Interface mutations in a minibinder against a DUF7147 domain-containing protein

The target was a DUF7147 domain-containing protein from Bacillaceae.

Target sequence: MIQRLIELGDGYADIYELCELAKKMPERVIHFVSLRTEKNGRKVTSPAIIMSPSTQGNFQPIYICMEGVPDPESGESKRYELFKKIASEQEHEIKSLIVKSSAEFHEKTLYFQYLIGIFQMNRLIKIH

Starting binder sequence: SRVEKVRKFFKDMLEHQLSILDENYKKGEISEKEYKELREYAKKNVKRFKEEAIAKVEAEEAAQ

Modelled complex:
């Protein structure tokens, strides 16, 4: 199964789009993920959802909000609270992962390959 | 150089992935069989991506 990371939206709207996808297809959401990193000395998190393939799809989509919001340990965020609320309503635990910042990567495709490896090593997606 | 930066990037990536695996194994969260399989996969997969990235950088520099 091929995994594809799909970046949602521009700016502040991306987390709402992520939450809408999770609400529309709750049976297809496998994991809610919080990708924790540091940006300009501040702790931030990028929400993501790992989904099962669609019945028409030949890949496993992973939707990610690259913008990032304040990490819950460093500040409150209404956007993160919405993400947390949706995960709770679907009885999902949010899987928290410490990751490198995308700013450390020359190309976005390299960052996505890095994240896929992190997901694989944490057993959130299969390796074969 | 760009090649040296790519090599360091993939070295750090592999070290990070292996540290996750080692921790999960130490905690008893994965079997010895699964640990060995994932560890070999990480080494092989990261090596492949590293070689692809270096080849791309070298091709781009040769075209300049």
């Amino acid at each position: 199964m091929i995994q594809r990371l799909i970046e949602l939206g521009d700016g502040y709207a991306d987390i709402y789009e992520l939450c809408e996808l999770a609400k529309k297809m709750p049976e297809r959401v496998i994991h809610f993920v919080s990708l924790r990193t540091e940006k300009n000395g501040r702790k931030v998190t990028s929400p993501a959802i790992i989904m099962s393939p669609s019945t028409q799809g030949n890949f496993q989509p992973i939707y990610i909000c690259m913008e990032g919001v304040p990490d819950p340990e460093s500040g409150e965020s209404k956007r993160y609270e919405l993400f947390k609320k949706i995960a709770s309503e679907q009885e999902h635990e949010i899987k928290s992962l410490i990751v490198k910042s995308s700013a450390e990567f020359h190309e976005k495709t390299l960052y996505f390959q890095y994240l896929i490896g992190i997901f694989q090593m944490n057993r959130l997606i299969k390796i074969h | 150089s760009r090649v040296e930066k790519v090599r360091k990037f993939f070295k750090d990536m592999l070290e990070h992935q292996l540290s996750i695996l080692d921790e999960n194994y130490k905690k008893g969260e994965i079997s010895e069989k699964e640990y060995k399989e994932l560890r070999e996969y990480a080494k092989k997969n990261v090596k492949r991506f590293k070689e692809e990235a270096i080849a791309k950088v070298e091709a781009e520099e040769a075209a300049q």

All structures and outcomes were computed predictions, and none was confirmed by experiment.

1. After F9E+A53T, the binder was predicted to bind more tightly than the starting design. In its first helix, Phe9 had rested against the target's Phe105 and Leu110. Glu9 kept the former, exchanged the latter for His106 and hydrogen-bonded to that residue's backbone, which a phenyl ring cannot do. In the second helix, Thr53 grazed target Leu110, whereas Ala53 had lacked a steady partner. The new bond may have helped, although neither mutation was tested alone. Both were carried forward.

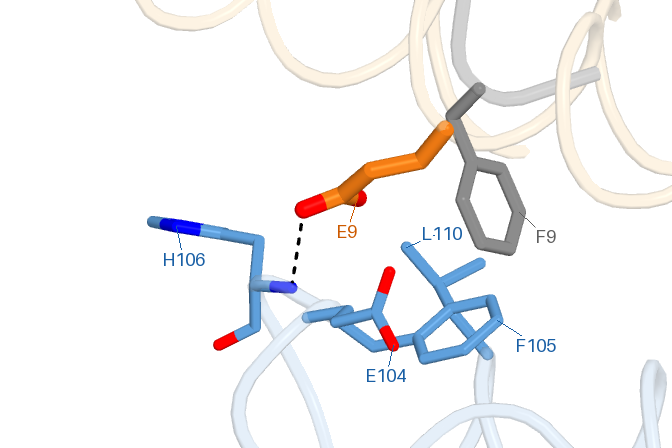
F9E beside target Phe105, His106 and Leu110, with the old side chain gray, the new one orange and target residues blue. Throughout, dashed lines are the polar contacts of just the one model drawn; some don't hold up in repeat predictions, and the text doesn't count them.

2. The variant D12A+Q17D was a predicted regression from the best design so far. Binder position 12 only brushed target Lys100 with either side chain. Asp17 still lay against the target's Gly117 and Met121 but lost the hydrogen bond from Gln17 to the Tyr114 backbone. A shorter, charged side chain probably suited this largely nonpolar patch poorly, and the pair was dropped.

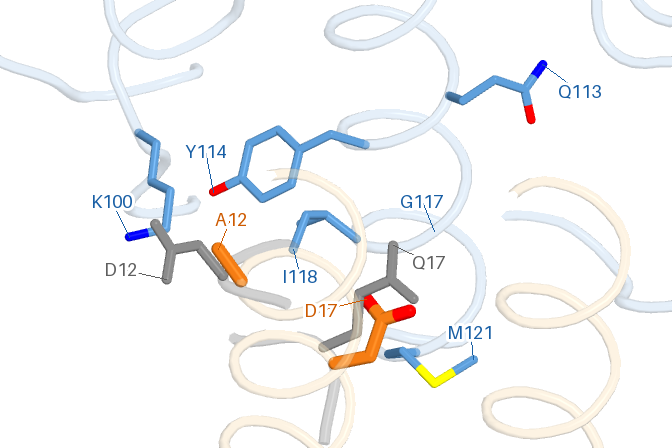
D12A+Q17D with target Lys100, Tyr114, Gly117 and Met121.

3. F49I was roughly neutral for predicted binding. Ile49 leaned on target Gln113 as Phe49 had, suggesting that this contact needed no aromatic ring. The binder kept Phe49 at this step.

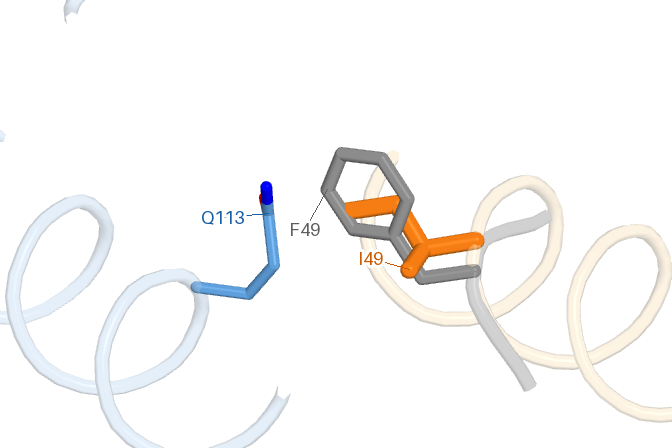
F49I beside target Gln113.

4. After Y41Q+F49Y, the binder was expected to bind far more loosely, and the pair was discarded. In its second helix, Tyr41 had hydrogen-bonded to target Gln120 and lain against Ile127, while Phe49 had met target Gln113. The variant could not be placed reliably, so its contacts were unknown. Since position 49 had tolerated isoleucine, losing Tyr41 seemed the likelier cause.

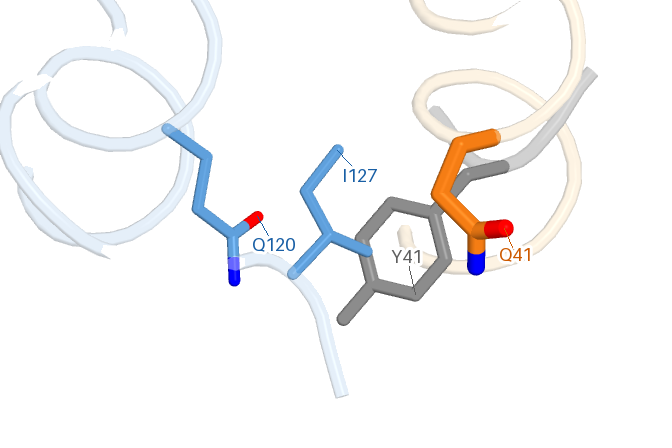
Y41Q with target Gln120 and Ile127.

5. E9F+N24H brought essentially no predicted change from the best design so far and was not adopted. The restored Phe9 touched target Phe105 without bonding to His106. His24 hydrogen-bonded to target Asn122, replacing the bond from Asn24 to the target's Met121 backbone, and binder Phe10 lost contact with target Leu110. These effects may have been small or may have cancelled.

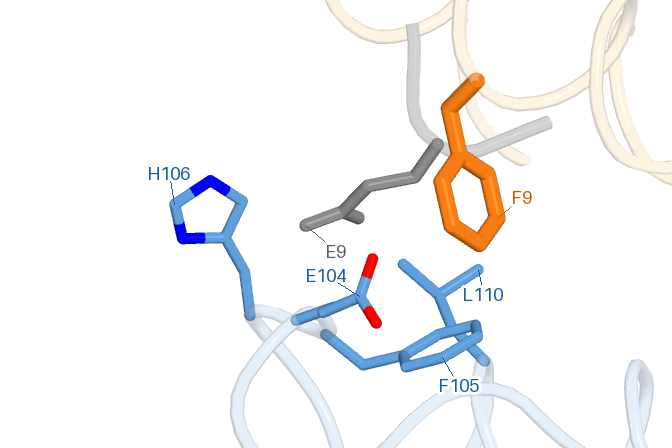
E9F with target Phe105, His106 and Leu110.

6. E34T+Y41A was a large loss for predicted binding and was rejected. No dependable complex emerged. Binder Glu34 had only skimmed target Arg123, whereas alanine at position 41 removed the ring and hydroxyl that had engaged the target's Gln120 and Ile127. This again implicated Tyr41 without isolating it.

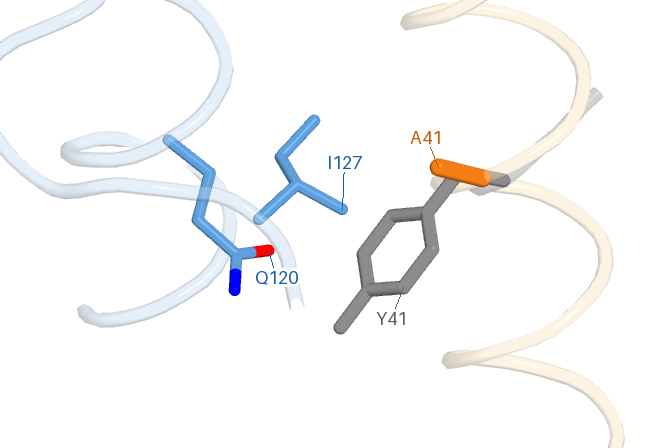
Y41A with target Gln120 and Ile127.

7. After M13Y, modelled binding was weaker, so Met13 stayed. It had nestled against target Tyr114. Tyr13 kept that contact and reached target Gln113, bonding to its backbone, while binder Glu9 gained contact with target Leu110. The added contacts did not explain the decline; perhaps flexible methionine fitted the space better than a rigid ring.

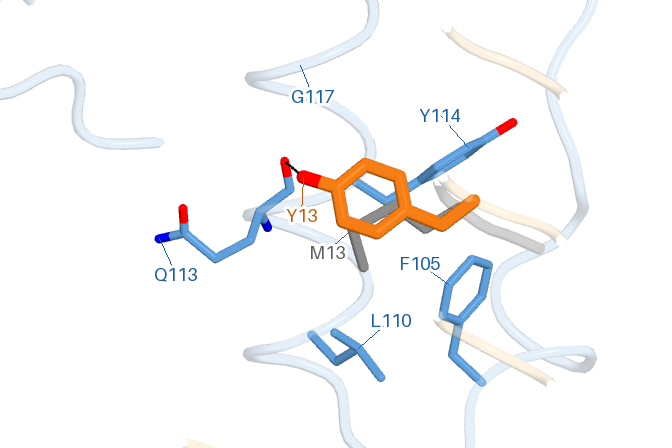
M13Y among target Phe105, Leu110, Gln113 and Tyr114.

8. The variant Q17E+L38Q was a steep predicted regression from the best design so far and was set aside. Its position on the target was unresolved. Binder Gln17 had bonded to the target's Tyr114 backbone, and Leu38 had covered target Met121 and Ile127. Glutamate lacks the amide's hydrogen-bond donor, and glutamine at position 38 would face nonpolar partners, so either mutation could have been responsible.

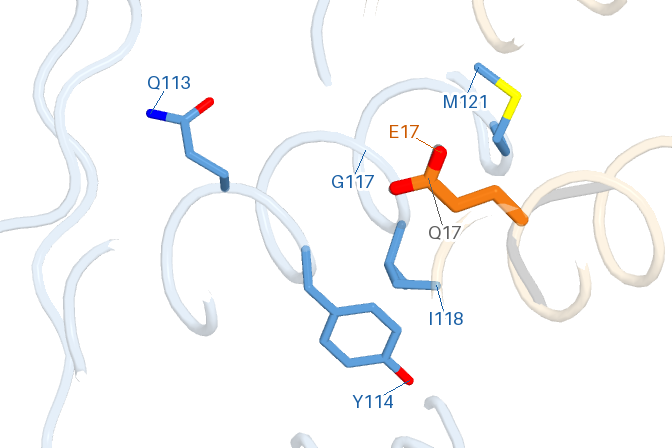
Q17E laid onto the earlier design's pose, with target Tyr114, Gly117 and Met121.

9. R2E+L38P was a loss for computed binding and was not kept. At binder position 2, a glancing contact shifted from target Glu107 to His106. Pro38 retained target Ile127 but lost Met121, and the binder's Asn24 and Tyr41 lost their hydrogen bonds to target Met121 and Gln120, respectively. Proline may have distorted the second helix, spreading the disturbance beyond its own site.

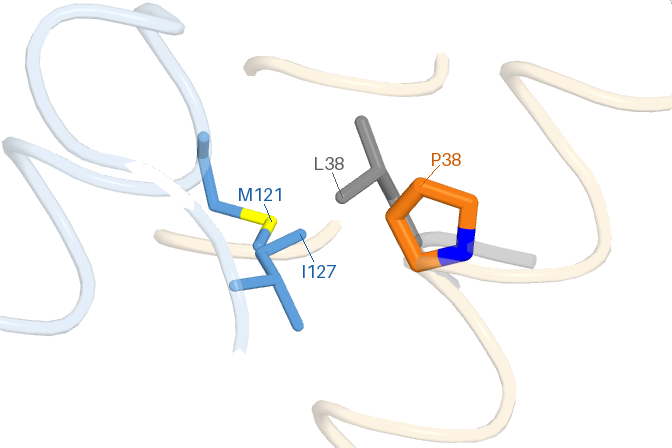
L38P with target Met121 and Ile127.

10. After E9F+L38I, the binder was predicted to bind far more weakly, and both mutations were dropped. Glu9 had bonded to target His106 and Leu38 had contacted target Met121 and Ile127, but no trustworthy structure showed what replaced these interactions. E9F had been tolerated in variant 5, which cast suspicion on the particular shape of Ile38 or on the combination.

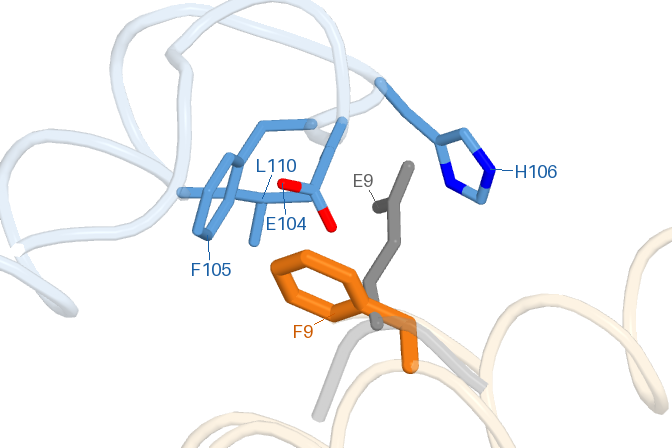
E9F near target Glu104, Phe105, His106 and Leu110.

11. H16M fell behind the best design so far in predicted binding, so His16 was retained. Met16 still touched the target's Lys100 and Tyr114, but lost histidine's hydrogen bond to Tyr114 and its contact with Ile118. This first-helix position appeared to need a polar partner for the tyrosine.

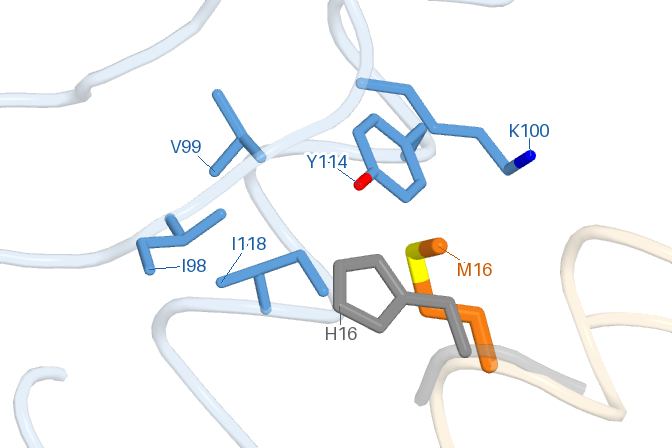
H16M with target Lys100, Tyr114 and Ile118.

12. L21A was a gain for predicted binding and was carried forward. Binder Leu21 had pressed against target Met121, which Ala21 scarcely reached. Several other binder side chains already surrounded that methionine, so trimming this one may have eased crowding while preserving the helix. The contacts alone did not account for the gain.

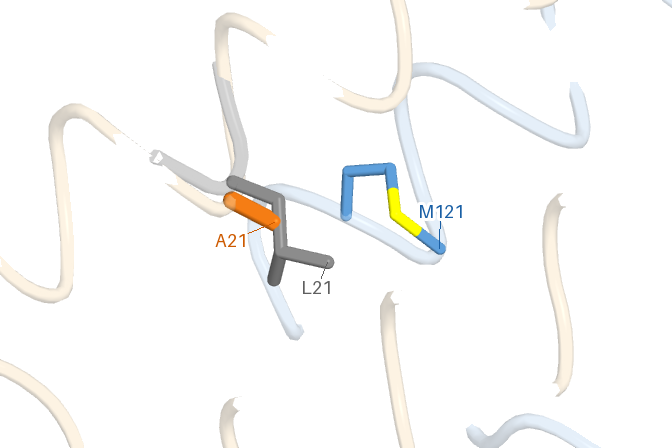
L21A beside target Met121.

13. After A59K, the binder was expected to bind much as before. Neither alanine nor lysine at this site, late in the second helix, made lasting contact with the target. The mutation was not retained.

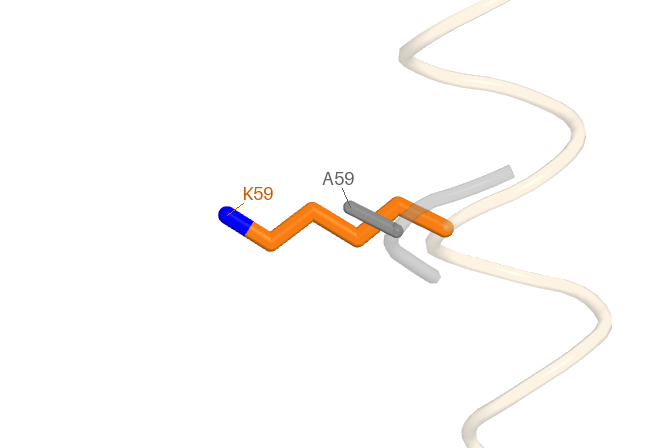
A59K, with no target residue near enough to be drawn.

14. The variant Q17K was a severe predicted regression from the best design so far and was rejected. Gln17 had sat against the target's Gly117 and Met121, and with lysine no credible binding arrangement was found. Together with the aspartate and glutamate variants, this single mutation suggested that the site disfavored charge of either sign.

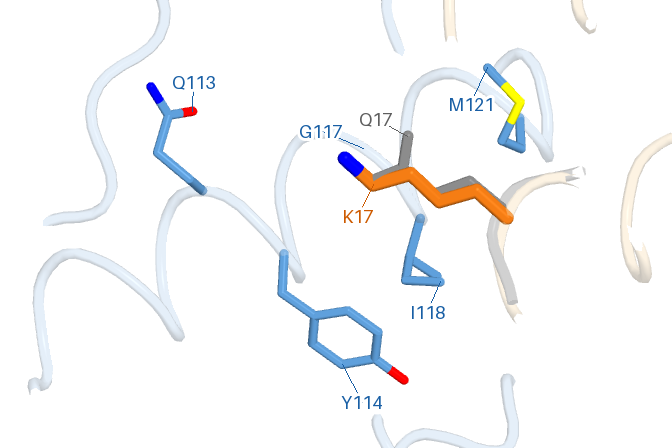
Q17K with target Tyr114, Gly117 and Met121.

15. F10T+F49I was a large gain for predicted binding, and both mutations were carried forward. The smaller Thr10 and Ile49 kept the phenylalanines' respective contacts with target Leu110 and Gln113. Elsewhere, binder Arg2 gained a salt bridge to target Glu107, Met13 reached target Phe105, and Gln17 regained its bond to the target's Tyr114 backbone. In exchange, the binder lost the packing of Glu9 against target His106 and of His16 against target Tyr114, along with a salt bridge from Glu34 to target Arg123. Removing bulk may have let the helices settle differently. F49I alone had been neutral in an earlier background, pointing to F10T or to the two acting together.

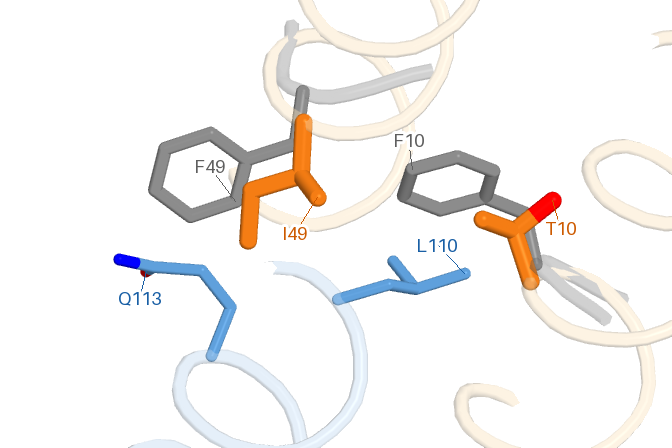
F10T+F49I with target Leu110 and Gln113.

16. After A42L, modelled binding was about the same, and Ala42 stayed. Both side chains contacted target Met121. Binder His16 recovered its packing against target Tyr114, but Gln17, Ile30 and Leu38 parted from the target's Met121, Arg123 and Ile127, respectively. The extra bulk seemed merely to redistribute contacts.

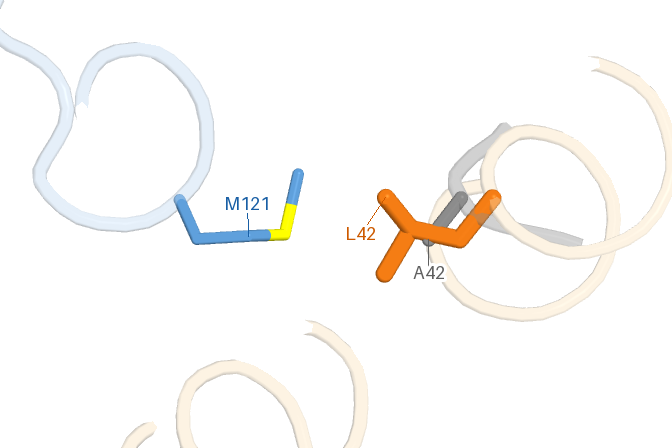
A42L beside target Met121.

17. Q17S+L38V showed no appreciable predicted change from the best design so far and was not adopted. Both shorter side chains held on to target Met121, but Ser17 gave up target Gly117 and the Tyr114 backbone bond, and Val38 gave up target Ile127. New contacts from binder Met13 and His16 to target Gln113 and Tyr114 may have compensated. Neutrality thus seemed to matter more at position 17 than the hydrogen bond. Valine's acceptance also argued against blaming variant 10 simply on branching near the backbone.

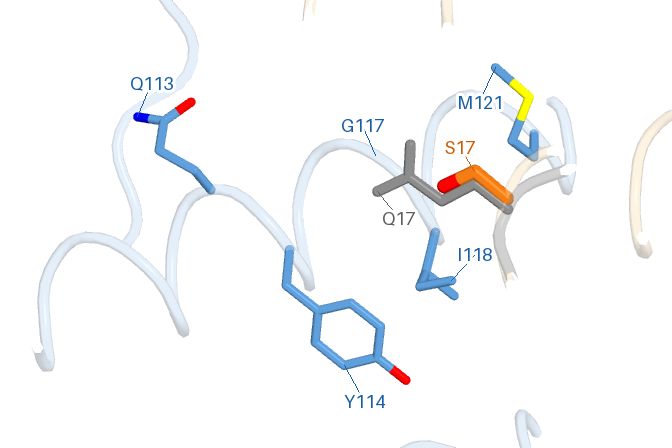
Q17S with target Tyr114, Gly117 and Met121.

18. D12E+H16E was about neutral for computed binding and was not kept. The longer Glu12 formed a salt bridge with target Lys100, which Asp12 had hardly reached. Glu16, unlike Met16 earlier, preserved both the hydrogen bond to target Tyr114 and the contact with Ile118, and it also lay against the tyrosine. Possibly offsetting this, binder Met13 lost target Phe105, and Gln17 lost its bond to the target's backbone.

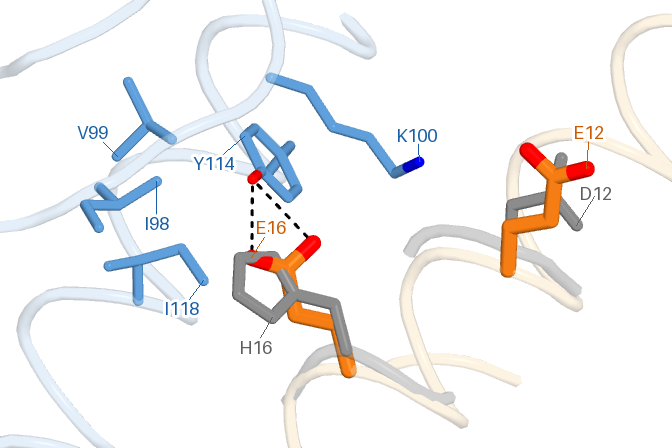
D12E+H16E with target Lys100, Tyr114 and Ile118.

The best design overall was variant 15, which carried F9E+F10T+L21A+F49I+A53T and was predicted to bind far better than the start, with a confidently modelled interface.

Final binder sequence: SRVEKVRKETKDMLEHQLSIADENYKKGEISEKEYKELREYAKKNVKRIKEETIAKVEAEEAAQ

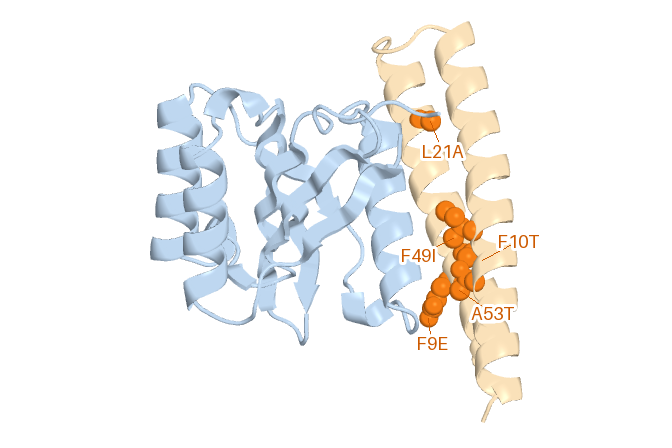
The final complex, with the target pale blue, the binder pale orange and side chains that differ from the start as orange spheres.

The predictions favored a binder that covered the target helix from Leu110 to Met121 without excess bulk. On the binder's first helix, this meant a flexible methionine at position 13, a hydrogen-bonding partner for target Tyr114 at 16, an uncharged polar residue at 17 and a small one at 21, with Ile20 and Asn24 also holding target Met121. On the second helix, they favored Tyr41 against target Gln120 and Ile127, and leucine at 38, although valine was tolerated alongside Ser17. Thr10 and Ile49 together were preferred to two phenylalanines, while Arg2 and Glu9 made polar contacts with the target loop at Glu107 and His106. The predictions argued against charge at binder position 17, tyrosine at 13 and methionine at 16 and, from paired mutations only, against replacing Tyr41 or placing proline, glutamine or isoleucine at 38.